# Side-chain substitutions in a nanobody against a HEAT repeat protein

The target is a HEAT repeat domain-containing protein, and the sequence used here may represent a single domain of it.

Target sequence: MVNIGEDRELLKELREITKNKEIWNVVINEVAAKLNENHSDDVKAKVLWLLGEMGLNHPLEVEKYVADIASYLHDDCSKLRERSVNALGRIGRADKHLIVPYLDKIMEMRKNNVEFVFIA

The binding site is mostly helical and mixes hydrophobic side chains with many glutamates and some lysines. The binder is a nanobody (VHH) of 120 residues.

Starting sequence: QVQLQESGGGLVQAGGSLRLSCAASGSIYRFLAMGWYRQAPGKEREFVAGIRISGSTYYADSVKGRFTISRDNDTVYLQMNSLKPEDTAVYYCAAGYRSFDWTAESMAYWGQGTQVTVSS

The two are predicted to dock like this:
Amino acid sequence: MVNIGEDRELLKELREITKNKEIWNVVINEVAAKLNENHSDDVKAKVLWLLGEMGLNHPLEVEKYVADIASYLHDDCSKLRERSVNALGRIGRADKHLIVPYLDKIMEMRKNNVEFVFIA
Amino acid sequence: QVQLQESGGGLVQAGGSLRLSCAASGSIYRFLAMGWYRQAPGKEREFVAGIRISGSTYYADSVKGRFTISRDNDTVYLQMNSLKPEDTAVYYCAAGYRSFDWTAESMAYWGQGTQVTVSS
């Protein structure tokens, strides 16, 4: 069961984290943990987006969470599927070897995403 | 290295006020959470008040309405009004990058503590 009040406060905090790139390397683990906790689609969408941005800047620190991000490629929510694809694209731009296991599913889902141009 | 230093403790008569301050030094990053904990002799350390990067504040039931936490970047303050003998304790400043549960285990950095003594 999702706690709406906690998710509302978490979204505020995620917005503050986004603004403060200097702390990204120390908060990546806390941000990623939200994917495996009971949160709303809005929280998960913001987390996926932020992990993509963090992975572009800190690919080694995001590496261990790539499988968690990729699990959303199959999510029932289209917004979460798109956020997962885009996050993997940003991570792959930093280090393409991190997303190789997911390329077949990503390509099946892809129509117009420029994040993967470097693969083709 | 992050170091937290409390100040403002002391002896005060019941009904009086004290203002605690906590300054961070070292390689300072914007903390997601800063707060105050206290430990009376023979008791476990307990949460008193906390403030998150969003500006949201949290208080133990025993201090609501009497204590006010505030924050200026990585300096945190605790205004303590209407003090009672039961408020006698060592007060610790804490800071970190962890979740909303305010357990002591969630806080990465701790000060040395400042004694607050409230006489009847």
């Amino acid at each position: 069961m999702v706690n709406i009040g906690e998710d509302r406060e978490l979204l505020k905090e995620l917005r503050e984290i986004t603004k403060n790139k200097e702390i990204w390397n120390v908060v990546i683990n806390e941000v990623a943990a939200k994917l495996n906790e009971n949160h709303s689609d809005d929280v998960k969408a913001k987390v996926l987006w932020l992990l993509g941005e963090m992975g572009l800047n800190h690919p080694l620190e995001v590496e261990k969470y790539v499988a968690d991000i990729a699990s959303y490629l199959h999510d029932d929510c289209s917004k979460l599927r798109e956020r997962s694809v885009n996050a993997l694209g940003r991570i792959g731009r930093a280090d393409k070897h991190l997303i190789v296991p997911y390329l077949d599913k990503i390509m099946e889902m892809r129509k117009n995403n420029v994040e993967f141009v470097f693969i083709a | 290295q992050v170091q937290l230093q409390e100040s403002g403790g002391g002896l005060v008569q019941a009904g009086g006020s004290l203002r605690l301050s906590c300054a961070a030094s070292g390689s300072i990053y914007r903390f997601l959470a800063m707060g105050w904990y206290r430990q009376a002799p023979g008791k476990e350390r307990e949460f008193v008040a906390g403030i998150r990067i969003s500006g949201s504040t949290y208080y133990a039931d025993s201090v609501k309405g009497r204590f006010t936490i505030s924050r200026d970047n990585d300096t945190v303050y605790l205004q303590m009004n209407s003090l009672k003998p039961e408020d006698t304790a060592v007060y610790y400043c804490a800071a970190g990058y962890r979740s909303f549960d305010w357990t002591a285990e969630s806080m990465a950095y701790w000060g040395q503590g400042t004694q607050v003594t409230v006489s009847s």

Residues are numbered sequentially along each chain, without an antibody numbering scheme. All structures and binding outcomes below are computational predictions, not measurements. Each trial modifies the template, meaning the best design so far, and is compared with it.

## Trial 1: L32H

Binder L32, in CDR1, rests against target I17 and V27. Replacing it with histidine is predicted to be severely damaging, and the starting design remains the template. The variant has no reliably modelled pose. A polar ring is probably a poor partner for these aliphatic side chains.

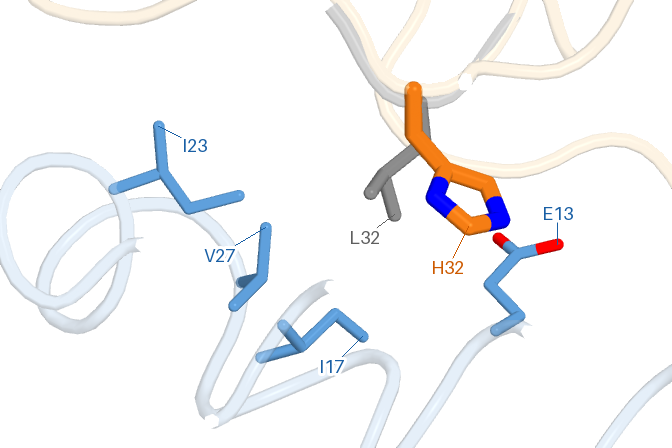
L32H laid onto the template's pose near target E13, I17, I23 and V27, with the old side chain gray, the new one orange and target residues blue. In every panel, a dashed line is a polar contact in that particular model; the discussion ignores those that don't recur across predictions.

## Trial 2: Y97D and R98G

Both substitutions fall in CDR3, where Y97 lies against target V26 and V27 and R98 grazes target E30. Predicted affinity falls, and neither is kept. D97 sits against target E30, while G98 makes no lasting contact. Losing aromatic cover over the valines may contribute, but the effects of the two changes cannot be separated.

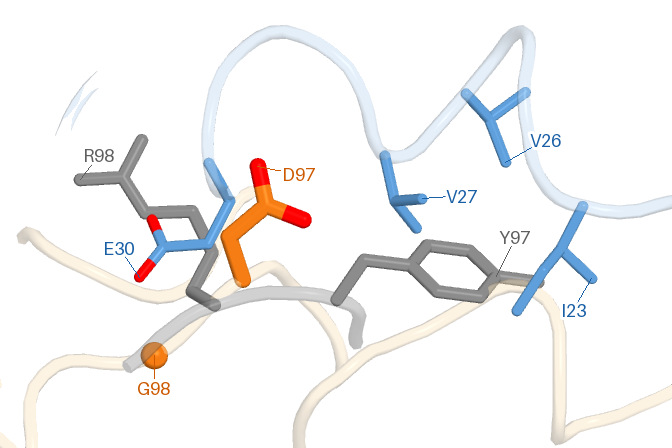
Y97D and R98G with target I23, V26, V27 and E30.

## Trial 3: Y58I

Isoleucine replaces Y58, a CDR2 residue in marginal contact with target E9. The variant is predicted to bind more tightly and becomes the template.

I58 has no persistent contact with the target, but other positions adjust. Binder L32 now meets target E13, and binder R98 settles against target E30. Binder R52 trades its salt bridge with target E13 for packing against E9, and binder I53 also leaves E13. The benefit may be indirect, as these contacts do not clearly explain it.

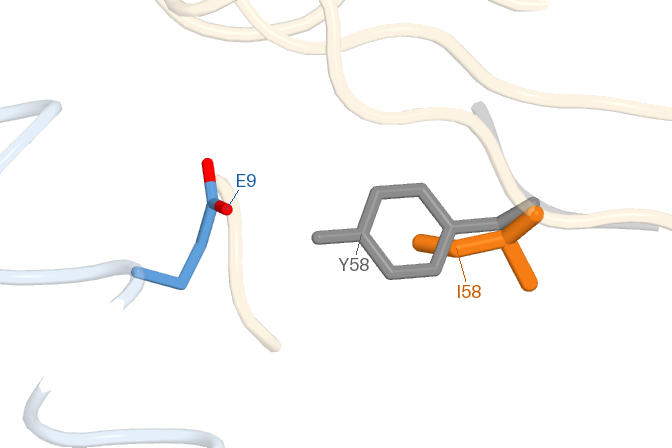
Y58I with target E9.

## Trial 4: R30F

In CDR1, R30 lies against target N20, E22 and I23, with a hydrogen bond to N20 and a salt bridge to E22. With phenylalanine here, the design is expected to be a weaker binder and is set aside. F30 retains only packing against target N20, suggesting that the rigid ring gives up the polar interactions without fitting well enough to compensate.

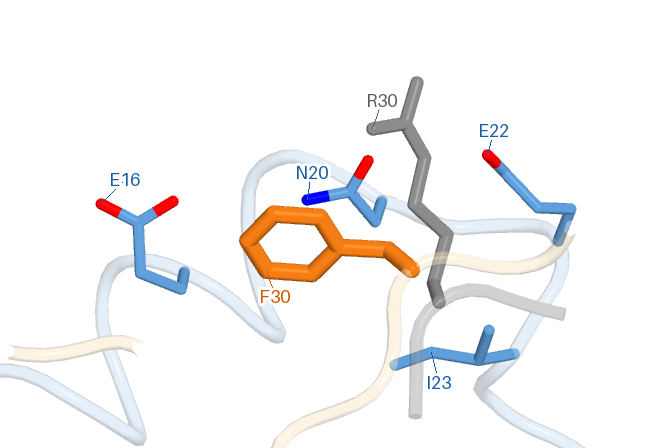
R30F with target E16, N20, E22 and I23.

## Trial 5: L32Y and S54K

Binder L32 contacts target E13, I17 and V27, while S54 in CDR2 hydrogen-bonds to target E9. Together, the substitutions are predicted to destabilize the complex greatly, so the template stands. No dependable pose emerges. Tyrosine may be too bulky for the leucine's space, or lysine too long to replace the serine's bond, but neither is tested alone.

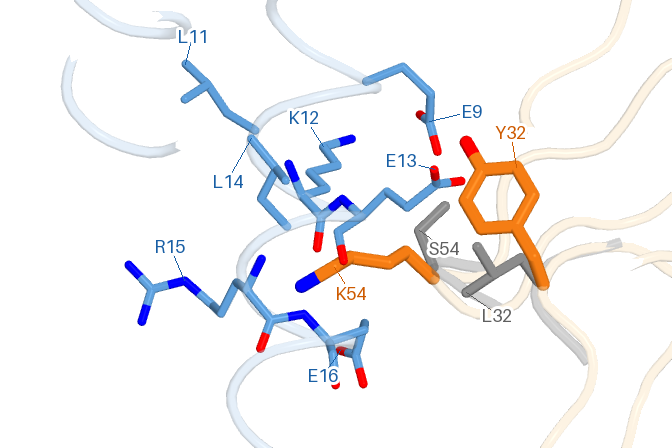
L32Y and S54K laid onto the template's pose, with target residues including E9, K12, E13 and E16.

## Trial 6: S54D

Aspartate replaces the binder serine that hydrogen-bonds to target E9. Predicted affinity falls sharply, and S54 is retained.

D54 forms a salt bridge with target K12 but also lies near the like-charged E16. In the altered pose, binder L32 loses target V27, binder R52 and S56 lose target E9, and binder R98 approaches the positive charge of target K34. Adding a carboxylate beside this acidic helix appears to disturb more than the salt bridge repays.

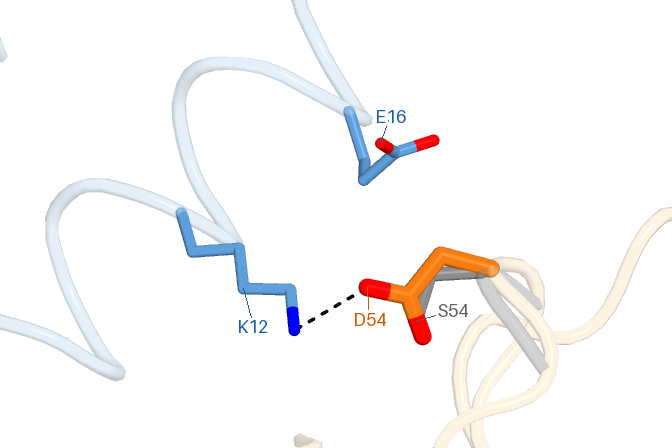
S54D with target K12 and E16, the earlier binder laid onto the new pose.

## Trial 7: S99I

S99 in CDR3 hydrogen-bonds to target E13. Isoleucine at this position is predicted to be highly damaging and is not adopted. I99 touches E13 without the hydrogen bond, while binder R52 and S54 shift from target E9 to E13 and binder L32 loses E13. The branched side chain plausibly removes a polar interaction while adding little hydrophobic contact.

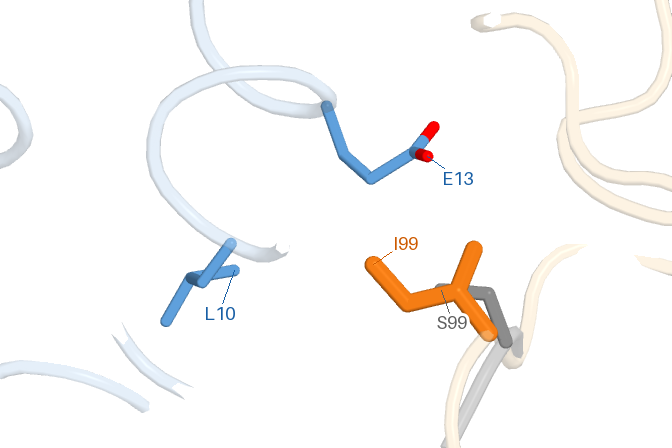
S99I with target L10 and E13.

## Trial 8: L32V

This substitution shortens the binder leucine that spans target E13, I17 and V27. The variant is predicted to bind far more weakly, so leucine stays. V32 reaches only E13, and binder R52 loses its contact with target E9. Hydrophobicity alone seems insufficient here, since the side chain must also be long enough to meet I17 and V27.

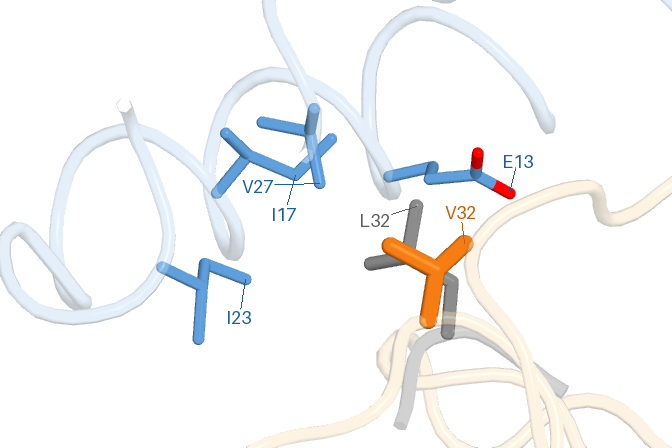
L32V with target E13, I17, I23 and V27.

## Trial 9: R98S

In the template, R98 lies along target E30 and forms a salt bridge with it. Serine is predicted to destabilize the complex and is not carried forward. S98 only brushes E30, so the likely cost is the loss of both the charge pair and the packing of arginine's long side chain.

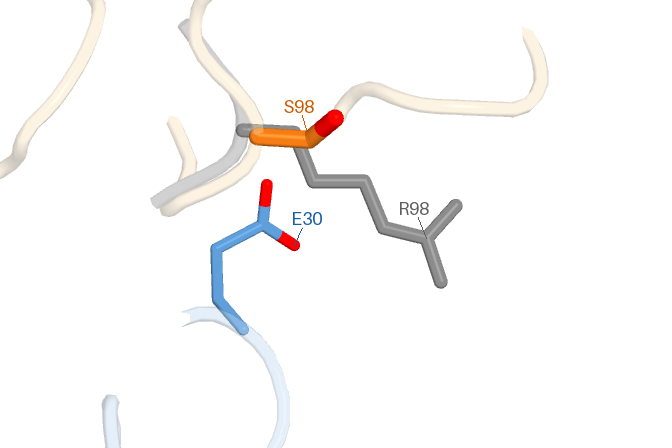
R98S with target E30.

## Trial 10: Y97T

Threonine replaces the CDR3 tyrosine that covers target V26 and V27. The result is expected to be a much weaker binder, leaving the template unchanged. Its pose is too uncertain for contacts to be assigned. A short side chain presumably cannot cover the valines as a broad aromatic ring does.

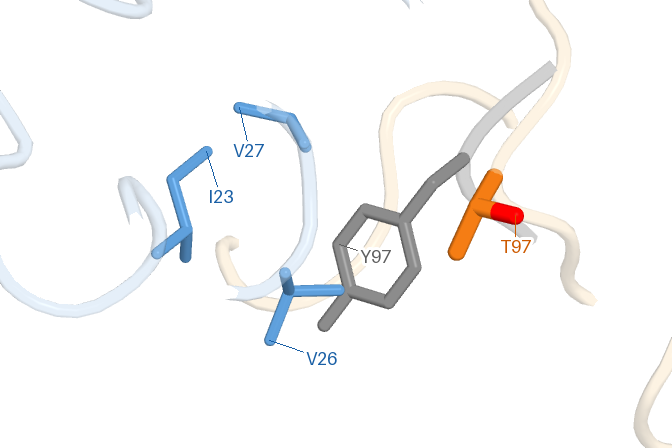
Y97T with target I23, V26 and V27.

## Trial 11: R52K

R52 in CDR2 rests against target E9, and lysine preserves its positive charge. Predicted affinity falls steeply, and arginine is kept.

K52 makes only glancing contact with target E13. In CDR3, R98 loses its packing and salt bridge with target E30, while F100 loses target E6 and gains E30. Charge alone appears inadequate, and arginine's flat guanidinium group may help hold the wider interface in position.

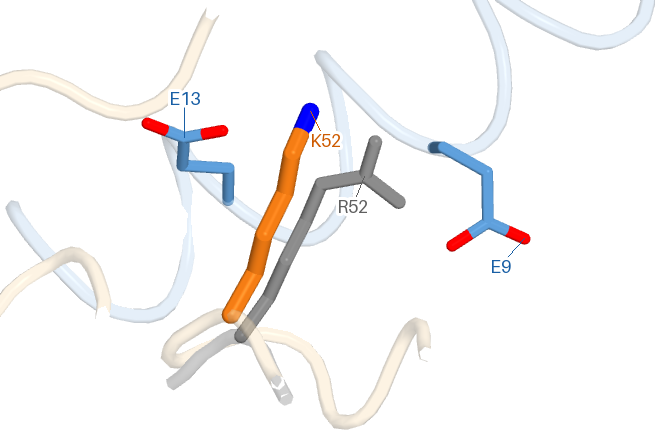
R52K with target E9 and E13.

## Trial 12: S99T

Threonine adds a methyl group to binder S99, whose hydrogen-bond partner is target E13. The change is predicted to be strongly destabilizing and is discarded. T99 keeps the hydrogen bond and also presses against E13, while binder L32 loses contact with that glutamate. These small differences do not explain so large an effect, although branching next to the backbone, shared with isoleucine, may fit poorly here.

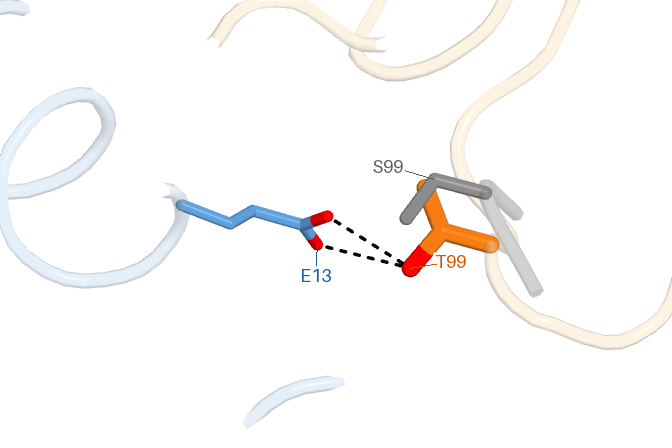
S99T with target E13.

## Trial 13: S99F

An aromatic ring replaces the hydroxyl of binder S99, the residue hydrogen-bonded to target E13. The substitution is predicted to be advantageous and joins Y58I in the template.

F99 contacts target L10, E13, I17, E30, V31 and K34, bridging both helical stretches of the site. Binder R52 regains its salt bridge with target E13, and binder I53 returns to that residue. Binder L32 releases E13, and R52 and S54 give up interactions with target E9. Unbranched at its base and longer than isoleucine or threonine, phenylalanine probably buries enough hydrophobic surface to outweigh the lost hydrogen bonds.

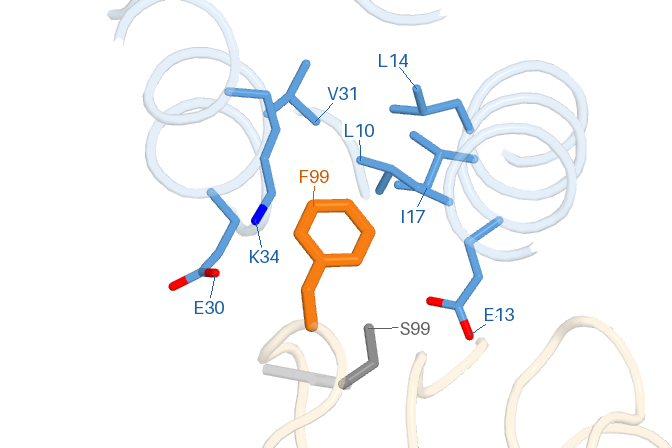
S99F with target L10, E13, L14, I17, E30, V31 and K34.

## Trial 14: R30D

This substitution reverses the charge of binder R30, which touches target N20 and I23, hydrogen-bonds to N20 and pairs with E22. The variant is predicted to bind much more weakly and is dropped. D30 scarcely reaches N20 or I23. Lost packing and polar bonds are the likely cause, perhaps compounded by a negative charge in the vicinity of E22.

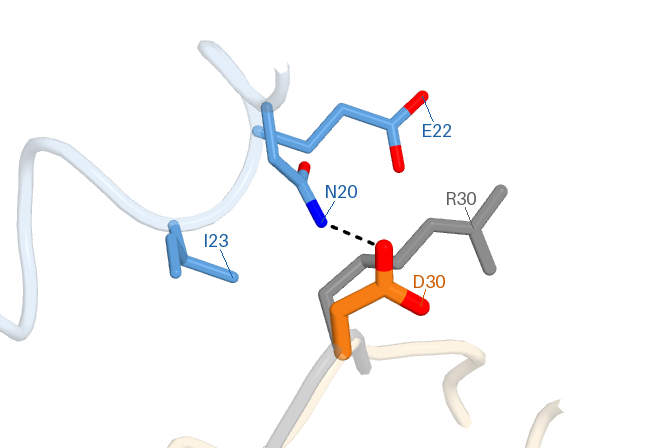
R30D with target N20, E22 and I23.

## Trial 15: S56F and Y97R

S56 in CDR2 hydrogen-bonds to target E9, and binder Y97 now covers target I23, V26 and V27. The pair of substitutions is predicted to be very damaging, so both are left out. The variant cannot be placed on the target with confidence. A charged arginine would plausibly suit the hydrophobic patch poorly, though the bulk of F56 could also contribute.

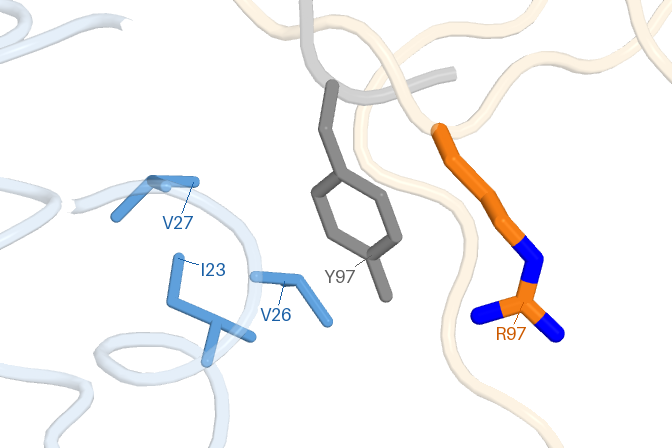
Y97R with target I23, V26 and V27.

## Trial 16: I28T and R30V

In CDR1, I28 lightly touches target E22, while R30 contacts target N20 and I23, with its hydrogen bond to N20 and salt bridge to E22. Predicted affinity rises, and both substitutions enter the template.

T28 skims target E22 and I23. V30 loses the polar bonds but stays against both N20 and I23, which neither F30 nor D30 manages. Close packing may therefore matter more than the salt bridge, although the gain cannot be assigned to either substitution alone.

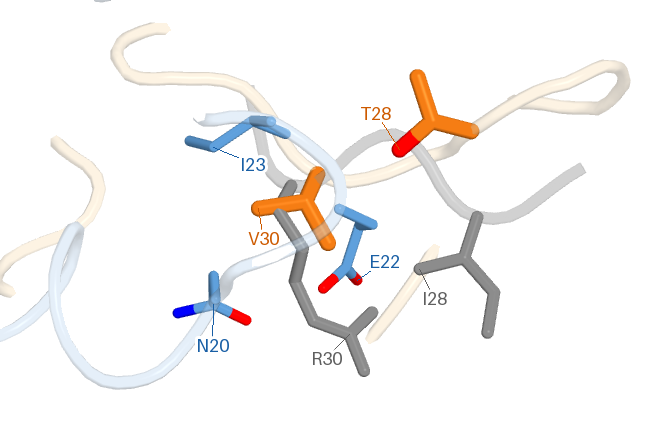
I28T and R30V with target N20, E22 and I23.

## Trial 17: R52A

Alanine truncates binder R52, which now lies against target E13 and forms a salt bridge with it. A far weaker binder is expected, and the template keeps its arginine. A52 is almost out of reach of E13. Binder S54 gains hydrogen bonds to target E13 and contact with K12, but these apparently cannot replace the arginine's charge and packing.

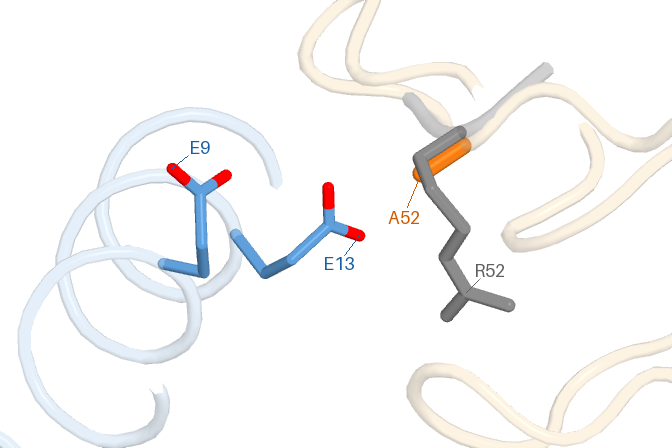
R52A with target E9 and E13.

## Trial 18: S56G

Glycine removes the side chain of binder S56, which hydrogen-bonds to target E9. The substitution is predicted to be tolerated, with essentially no change, and the template is retained. G56 has no consistent target contact, which suggests that this hydrogen bond contributes little, perhaps because water readily replaces it.

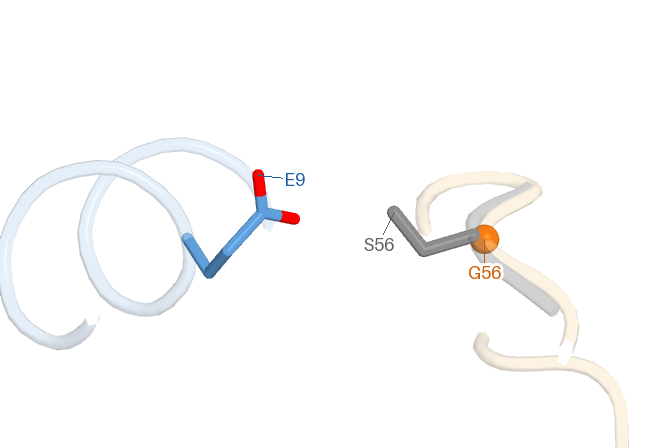
S56G with target E9.

## Final design

The best design is the template from trial 16, carrying I28T, R30V, Y58I and S99F. It is predicted to bind far more tightly than the starting nanobody, and its interface is modelled with confidence.

Final sequence: QVQLQESGGGLVQAGGSLRLSCAASGSTYVFLAMGWYRQAPGKEREFVAGIRISGSTIYADSVKGRFTISRDNDTVYLQMNSLKPEDTAVYYCAAGYRFFDWTAESMAYWGQGTQVTVSS

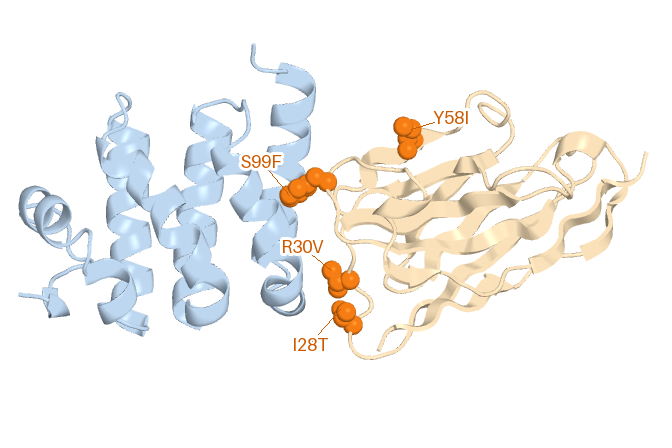
The final complex, with the target pale blue, the binder pale orange and the side chains changed by I28T, R30V, Y58I and S99F as orange spheres.

## What the target wants from a binder

The predictions favor a closely fitted hydrophobic center. Binder F99 reaches target L10, I17 and V31, binder L32 meets target I17 and V27, and binder Y97 covers target I23, V26 and V27. Around this center they favor arginines at binder positions 52 and 98, paired with target E13 and E30 respectively. Binder I53 and F100 add packing but are not varied in any trial.

At the edges, the predictions favor a residue at binder position 30 that fits against target N20 and I23, as valine does in combination with T28. They also prefer isoleucine to tyrosine at position 58, for reasons that remain unclear. Binder S54 and S56 hydrogen-bond to target E9, although the bond from S56 appears dispensable.

The predictions disfavor aspartate at binder positions 30 and 54, near target glutamates, and the loss of the ring at 97. They also disfavor histidine at 32, phenylalanine at 30 and isoleucine at 99. Even the conservative substitutions L32V, R52K and S99T carry large predicted penalties, so side-chain length and shape appear to matter here alongside charge and polarity.